# Side-chain replacements in a minibinder against a tautomerase cis-CaaD-like protein

The target was a tautomerase cis-CaaD-like domain-containing protein from leotiomyceta, possibly represented here by a single domain.

Target sequence: MSPSTDDGKYFSVYKVQYRLAVQDPDMPQPRYHTVIFVETKDDKSGYIHHVTGDLVGGMRYERKPGHQPEQSQTFHGKQLLGRVRESKYSRLHEICAQQPAPGKQKKFNPTTMRTEPIKPNGDFYQPGEPRQRLIKCTEWTLERAIPALQREGILEA

Starting 89-residue minibinder: GEEEEEEEEESEEEVIEKIRNAATALLLIQQDILAAAAAGGSLSKETKRRDREIIRAVKAELRRARRRHGADVGELIVQADGLRRILRR

The binder met the site with two helices. Helix 1 lay against target loops at Ala21 and Ser72 to Thr74, and reached the target's strand residue Met113. Helix 3 faced target Val56 and the stretch from Lys106 to Thr115, while the binder loop before it formed a salt bridge with target Lys136.

All structures and all changes in binding described here were computed, and none was checked by measurement. Each variant was built on the running best and compared with it.

## 1. p.Arg20Leu

Arg20, in binder helix 1, donated a hydrogen bond to the backbone of target Ala21. With leucine in its place, predicted affinity was lower, and the starting design remained the running best. Leu20 only grazed target Ala21 and Val22. Its side chain cannot form hydrogen bonds, and such light contact probably did not repay the lost bond.

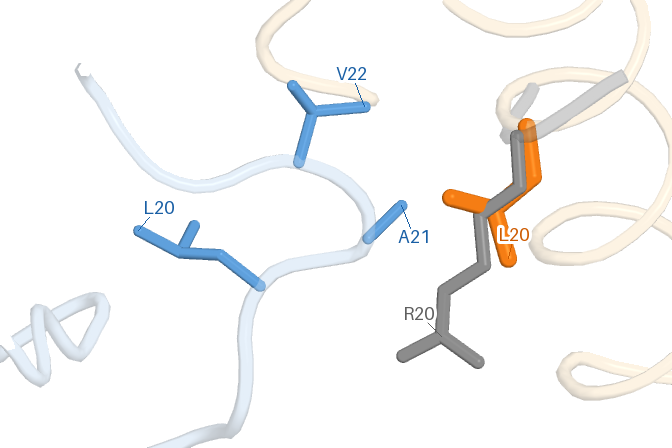
The p.Arg20Leu replacement beside target Leu20, Ala21 and Val22, with the old side chain gray, the new one orange and target residues blue. These views use one predicted model apiece and draw its polar contacts as dashes; some don't hold up in repeat predictions, and the text doesn't count them.

## 2. p.Ala23Trp

Ala23, about one turn further along helix 1, made marginal contact with target Val22. The tryptophan variant underperformed in silico and was set aside. Trp23 did pack against Val22, and binder Gln30 gained a hydrogen bond to the backbone of target Met113. These added contacts do not explain the loss.

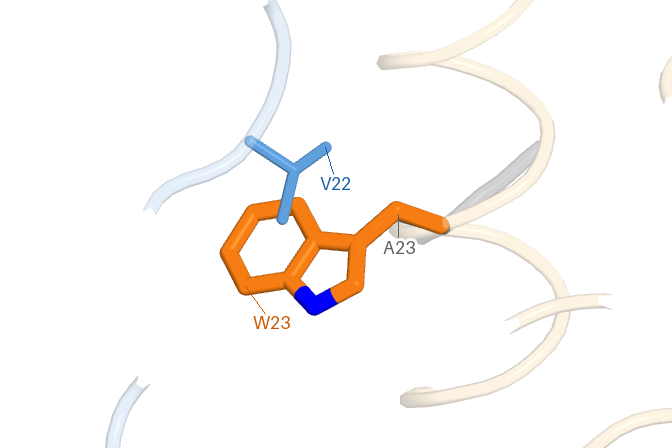
The p.Ala23Trp replacement beside target Val22.

## 3. p.Glu12His

Glu12, near the start of helix 1, packed against target Ser72 and Gln73. It hydrogen-bonded to Ser72 and made bonds with Gln73 involving each partner's backbone. Histidine gave a predicted loss and was not kept. His12 retained only the packing on Gln73. Binder Glu13 also lost its backbone bond to Gln73, and binder Ile16 lost contact with target Thr74. The ring apparently could not reproduce the carboxylate's bonding geometry.

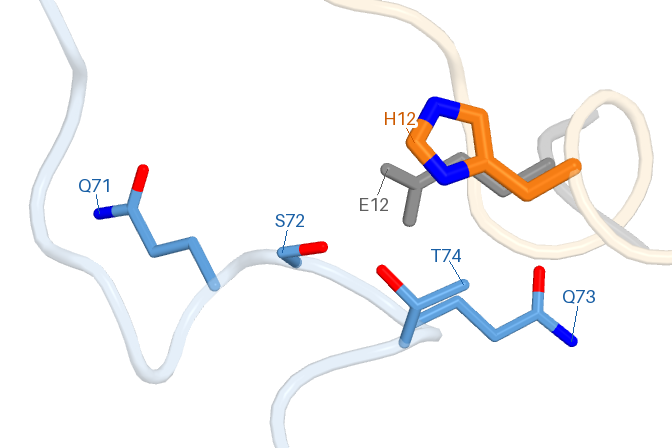
The p.Glu12His replacement beside target Gln71, Ser72, Gln73 and Thr74.

## 4. p.Val78Ser

Val78, in binder helix 3, packed against target Val56. Serine was predicted to boost binding, and this variant became the running best. Ser78 kept the Val56 contact and added a hydrogen bond to target Thr115. A small hydroxyl side chain seems suited to this position between a nonpolar and a polar neighbour. Binder Gln30 also bonded to the target Met113 backbone, but that had occurred in p.Ala23Trp too, so the Thr115 bond was the likelier cause.

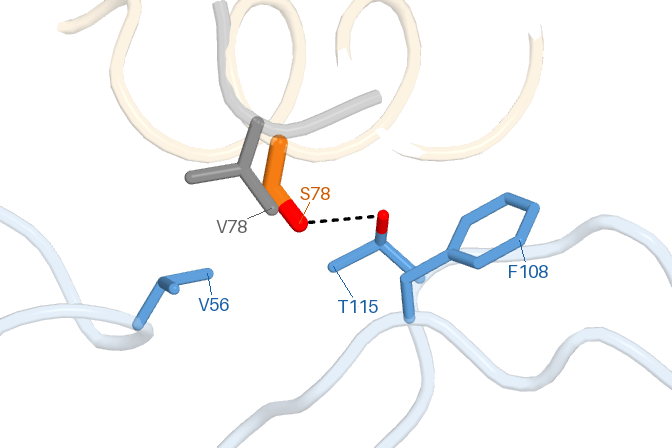
The p.Val78Ser replacement beside target Val56, Phe108 and Thr115.

## 5. p.Glu12Tyr

In the running best, binder Glu12 still hydrogen-bonded to target Ser72 and Gln73. Predicted affinity was far lower with tyrosine, which was discarded. Tyr12 packed on target Gln73 and Thr74 but made none of the original hydrogen bonds, and binder Glu13 again lost its backbone bond. As with histidine, ring packing seemed a poor substitute for a polar network, and the greater bulk may have added to the cost.

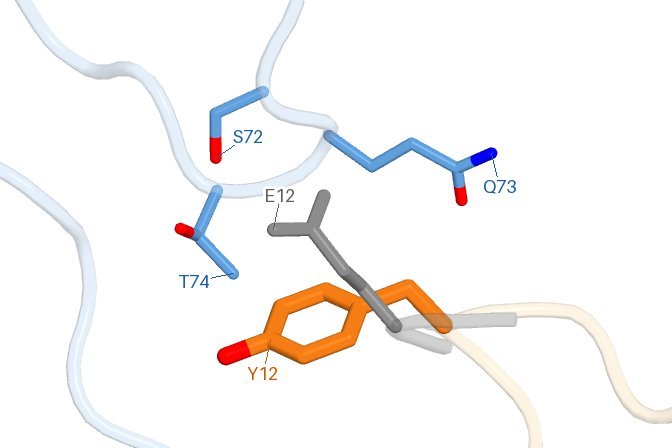
The p.Glu12Tyr replacement beside target Ser72, Gln73 and Thr74.

## 6. p.Gly74Lys

Gly74, early in binder helix 3, just brushed target Asp54. Lysine produced a large predicted loss, leaving the running best unchanged. The complex could not be modelled reliably, so no new contacts could be assigned. Although lysine can pair with aspartate, there may have been too little room for a long side chain where the helix approached this loop.

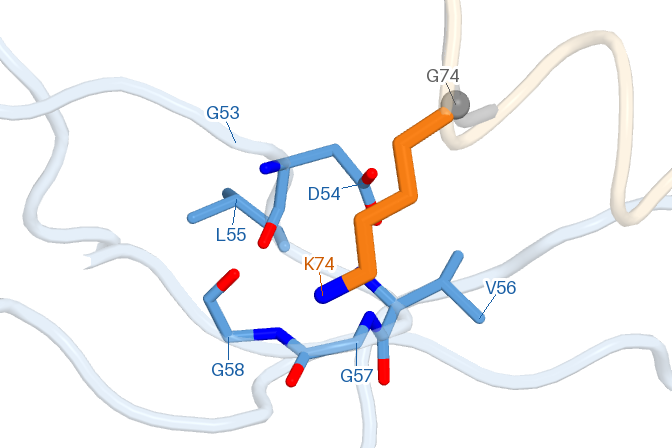
The p.Gly74Lys variant laid onto the earlier design's pose, beside the target segment from Gly53 to Gly58.

## 7. p.Gln79Asp

Gln79, in binder helix 3, packed against target Phe108 and Arg114. It hydrogen-bonded to the Met113 backbone and to both the backbone and side chain of Thr115. The aspartate variant outperformed the running best in silico and succeeded it, carrying Ser78 forward.

Asp79 kept only the bonds to Thr115, while binder Ser78 gained packing against that same threonine. The shorter side chain may have let the helix settle closer. Its negative charge may also have suited a region containing target Lys106 and Arg114, although it formed no salt bridge.

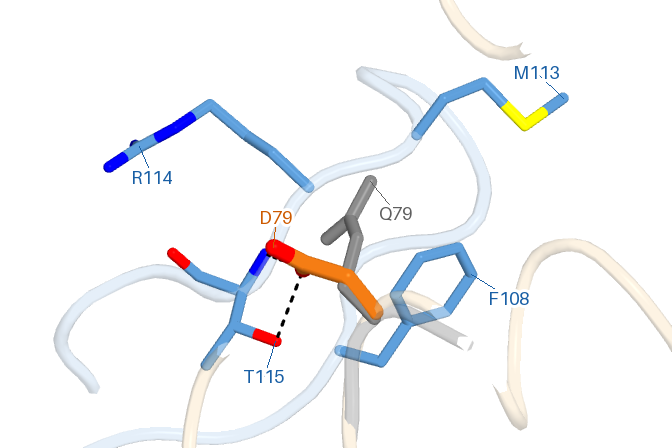
The p.Gln79Asp replacement beside target Phe108, Met113, Arg114 and Thr115.

## 8. p.Ile16Phe

Ile16, in binder helix 1, packed between target Ala21 and Thr74. Phenylalanine left predicted affinity about the same and was not adopted. Phe16 kept both contacts and reached target Arg19 and Leu20, while binder Glu12 gained contact with Thr74. The position evidently had room for a larger hydrophobic group, but the wider contact brought no clear benefit.

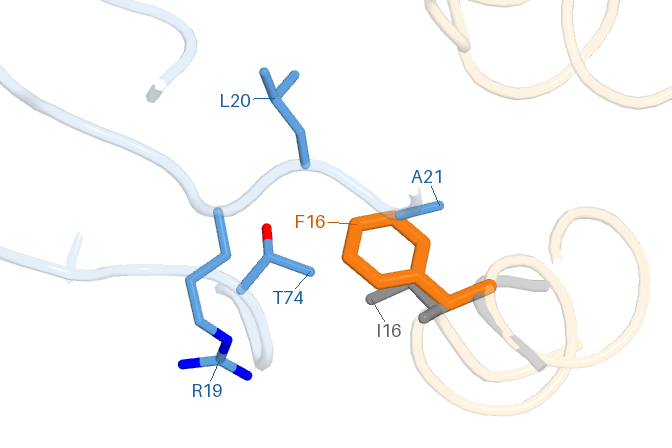
The p.Ile16Phe replacement beside target Arg19, Leu20, Ala21 and Thr74.

## 9. p.Ile86Thr

Ile86, near the end of binder helix 3, rested on target Met113 in the running best. The threonine variant performed comparably in silico, so isoleucine stayed. Thr86 still packed on Met113, and binder Gln30 gained a hydrogen bond to the target Thr112 backbone. Threonine is branched like isoleucine and has a methyl group, which probably sufficed for this contact.

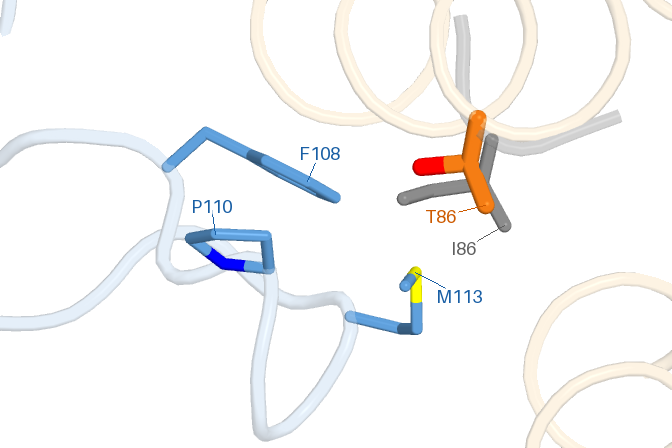
The p.Ile86Thr replacement beside target Phe108, Pro110 and Met113.

## 10. p.Glu12Ile

Here isoleucine replaced binder Glu12, the hydrogen-bonding partner of target Ser72 and Gln73. The replacement was predicted to diminish binding and was dropped. Ile12 packed on Gln73 and Thr74 and kept its own backbone bond to Gln73, but the side-chain bonds disappeared. Binder Glu13 lost its backbone bond, and Ile16 its Thr74 contact. All three replacements at position 12 had broken the link to Ser72, suggesting that the carboxylate's bonds mattered more than packing.

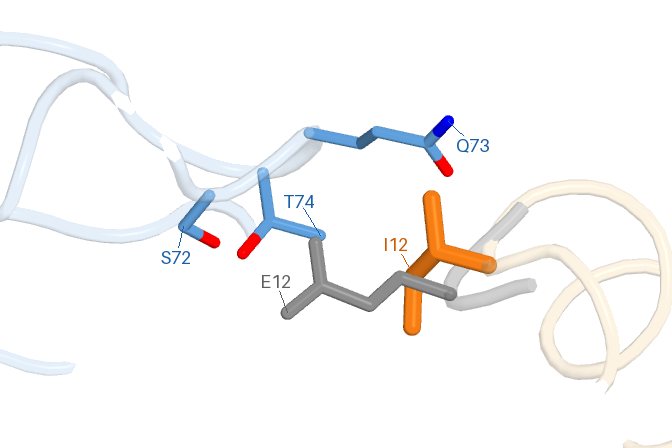
The p.Glu12Ile replacement beside target Ser72, Gln73 and Thr74.

## 11. p.Leu83Gln

Leu83, in binder helix 3, packed against target Phe108 and Met113. Glutamine brought no appreciable change in predicted affinity and was not carried forward. Gln83 kept both contacts and hydrogen-bonded to the Met113 backbone. Binder Gln30 shifted its bond from that backbone to target Thr112, and binder Asp79 gained contact with target Arg114. The Met113 bond had effectively changed hands, which may explain the even result.

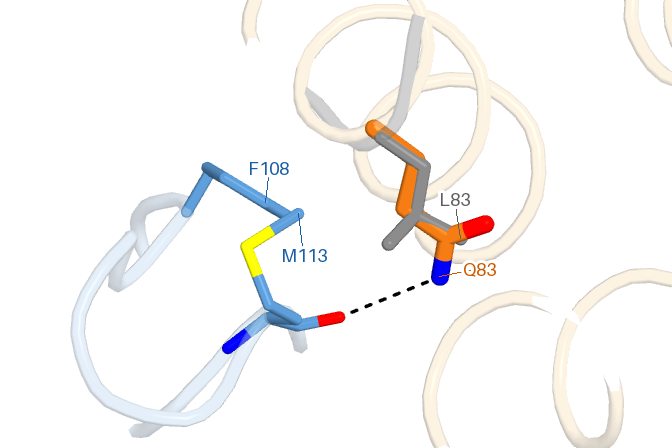
The p.Leu83Gln replacement beside target Phe108 and Met113.

## 12. p.Gln30Arg

Gln30, in binder helix 1, packed on target Met113 and hydrogen-bonded to its backbone. With arginine, predicted binding was essentially unchanged, and glutamine was retained. Arg30 kept the packing and bonded to the backbones of both Thr112 and Met113, while binder Ile86 gained contact with target Phe108. However, the new positive charge lay near target Arg114, and repulsion may have cancelled these additions.

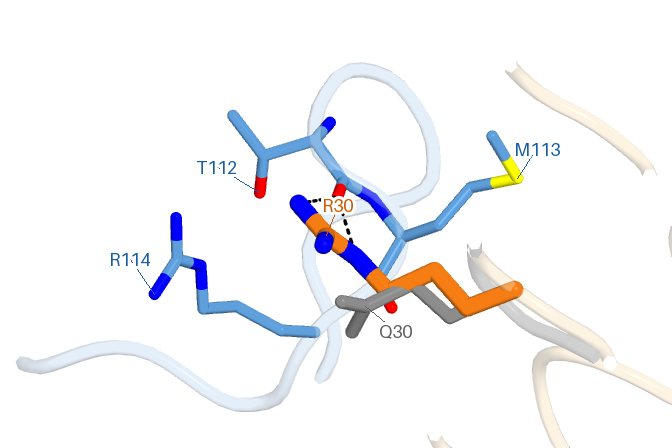
The p.Gln30Arg replacement beside target Thr112, Met113 and Arg114.

## 13. p.Asp79Arg

Binder Asp79 hydrogen-bonded to the backbone and side chain of target Thr115. The arginine variant underperformed by a wide margin in silico, so aspartate stayed. No dependable binding arrangement emerged, leaving the cause uncertain. Unlike aspartate and glutamine, arginine has no side-chain hydrogen-bond acceptor, and it would bring bulk and positive charge near target Arg114.

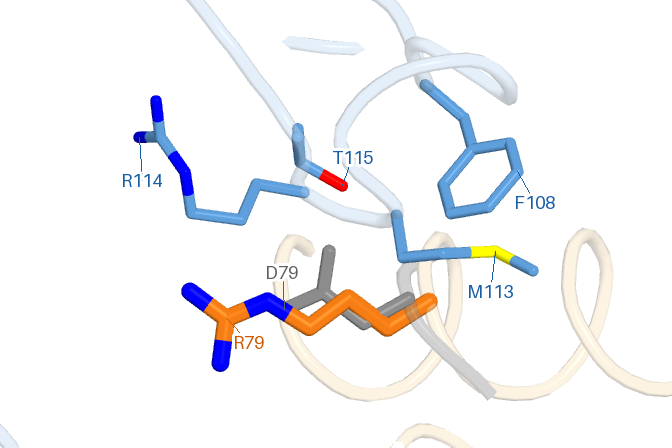
The p.Asp79Arg replacement beside target Phe108, Met113, Arg114 and Thr115.

## 14. p.Gly74Tyr

Binder Gly74 now lightly touched both Asp54 and Val56 of the target. Tyrosine was predicted to diminish binding sharply and was rejected. Tyr74 packed against target Gly53, Asp54, Met59 and Lys136, contacts that alone do not account for the loss. Since two chemically different large residues had fared poorly here, limited space was the simplest inference.

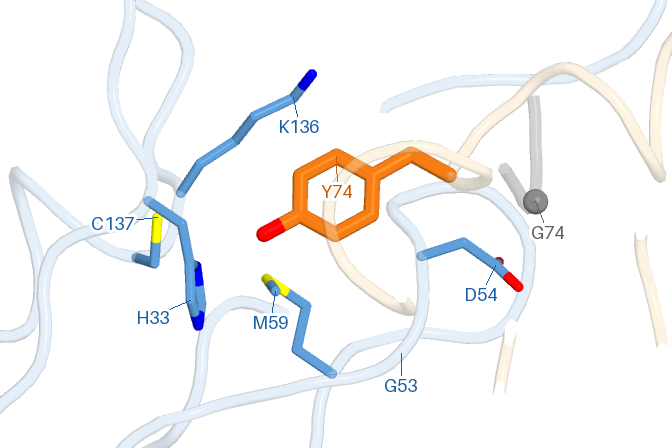
The p.Gly74Tyr replacement beside target His33, Gly53, Asp54, Met59, Lys136 and Cys137.

## 15. p.Ser11Asp

Ser11, in the binder loop before helix 1, skimmed target Gln73. Aspartate was about neutral in silico and was not taken up. Asp11 made similarly faint contact, and binder Glu13 lost its backbone bond to Gln73. Position 11 was probably too peripheral for the added charge to matter.

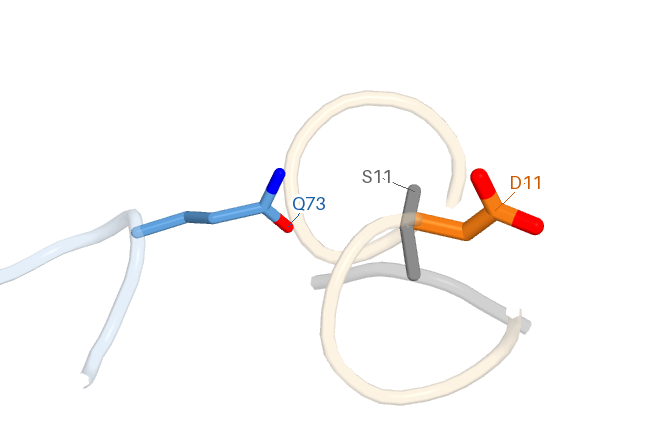
The p.Ser11Asp replacement beside target Gln73.

## 16. p.Ala71Met

Ala71, in the binder loop before helix 3, had no persistent contact with the target. Methionine gave neither a clear predicted gain nor a loss, and alanine remained. Met71 found no steady partner either, which probably explains the indifference. Elsewhere, binder Ile16 lost its contact with target Thr74 at no evident cost.

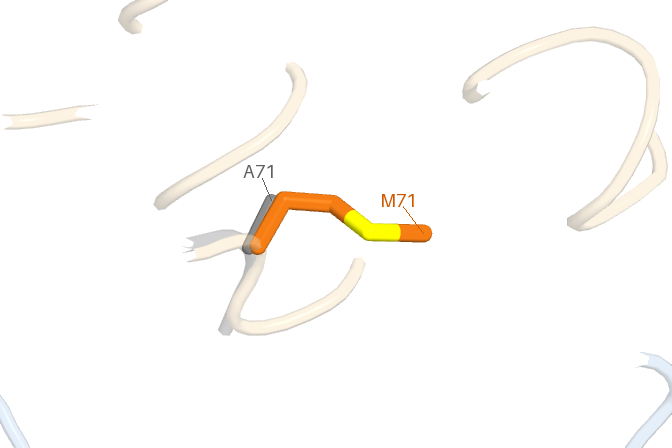
The p.Ala71Met replacement, with no target residue near enough to be drawn.

## 17. p.Glu13Leu

Glu13, in binder helix 1, packed on target Gln73 and bonded to it through its own backbone. Predicted affinity was similar with leucine, and the running best stood. Leu13 kept the packing but not the bond. Together with p.Ser11Asp, this suggested that the bond was dispensable and that the losses at position 12 arose mainly from Glu12's own interactions.

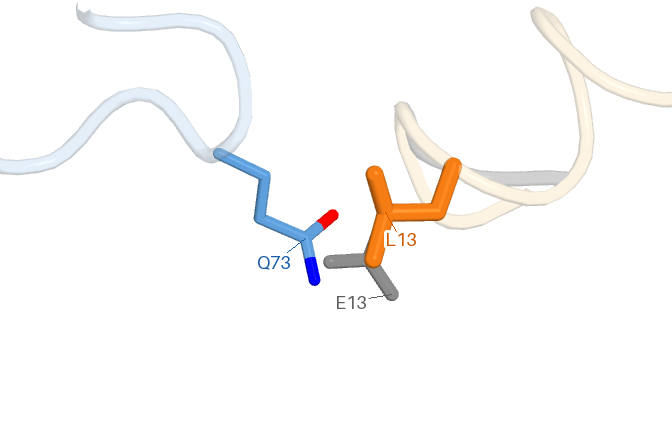
The p.Glu13Leu replacement beside target Gln73.

## The best design and what the target favors

The best design combined p.Val78Ser and p.Gln79Asp. It far outperformed the starting design in silico, and its interface was predicted with confidence.

Final sequence: GEEEEEEEEESEEEVIEKIRNAATALLLIQQDILAAAAAGGSLSKETKRRDREIIRAVKAELRRARRRHGADVGELISDADGLRRILRR

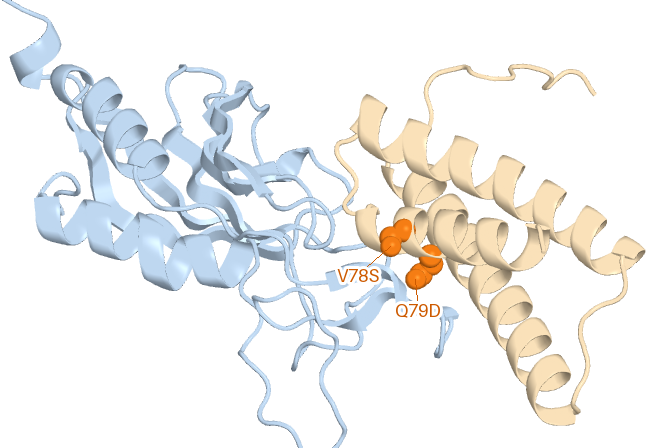
The whole final complex, with the target pale blue, the binder pale orange and side chains that differ from the start shown as orange spheres.

The predictions favored short polar side chains facing target Thr115: serine at binder position 78 and aspartate at 79. In helix 1, they favored Glu12 for its bonds to target Ser72 and Gln73, and Arg20 for its bond to the target Ala21 backbone.

The modelled interface also rested on binder Ile16 and Ile19 against target Ala21, and on binder Gln30, Ile33, Leu34, Leu83 and Ile86 around target Met113. Positions 16, 30, 83 and 86 tolerated replacements that preserved their packing, and positions 11, 13 and 71 accepted the changes tried. Binder Asp72 and Glu75, neither of which was varied, supplied salt bridges to target Lys136, with Glu75 also pairing with Lys106.

The predictions argued most strongly against large residues in place of binder Gly74, arginine at 79 and tyrosine at 12. They also disfavored histidine or isoleucine at 12, leucine at 20 and tryptophan at 23. Overall, they favored well-placed hydrogen bonds and a close approach of helix 3 over added bulk.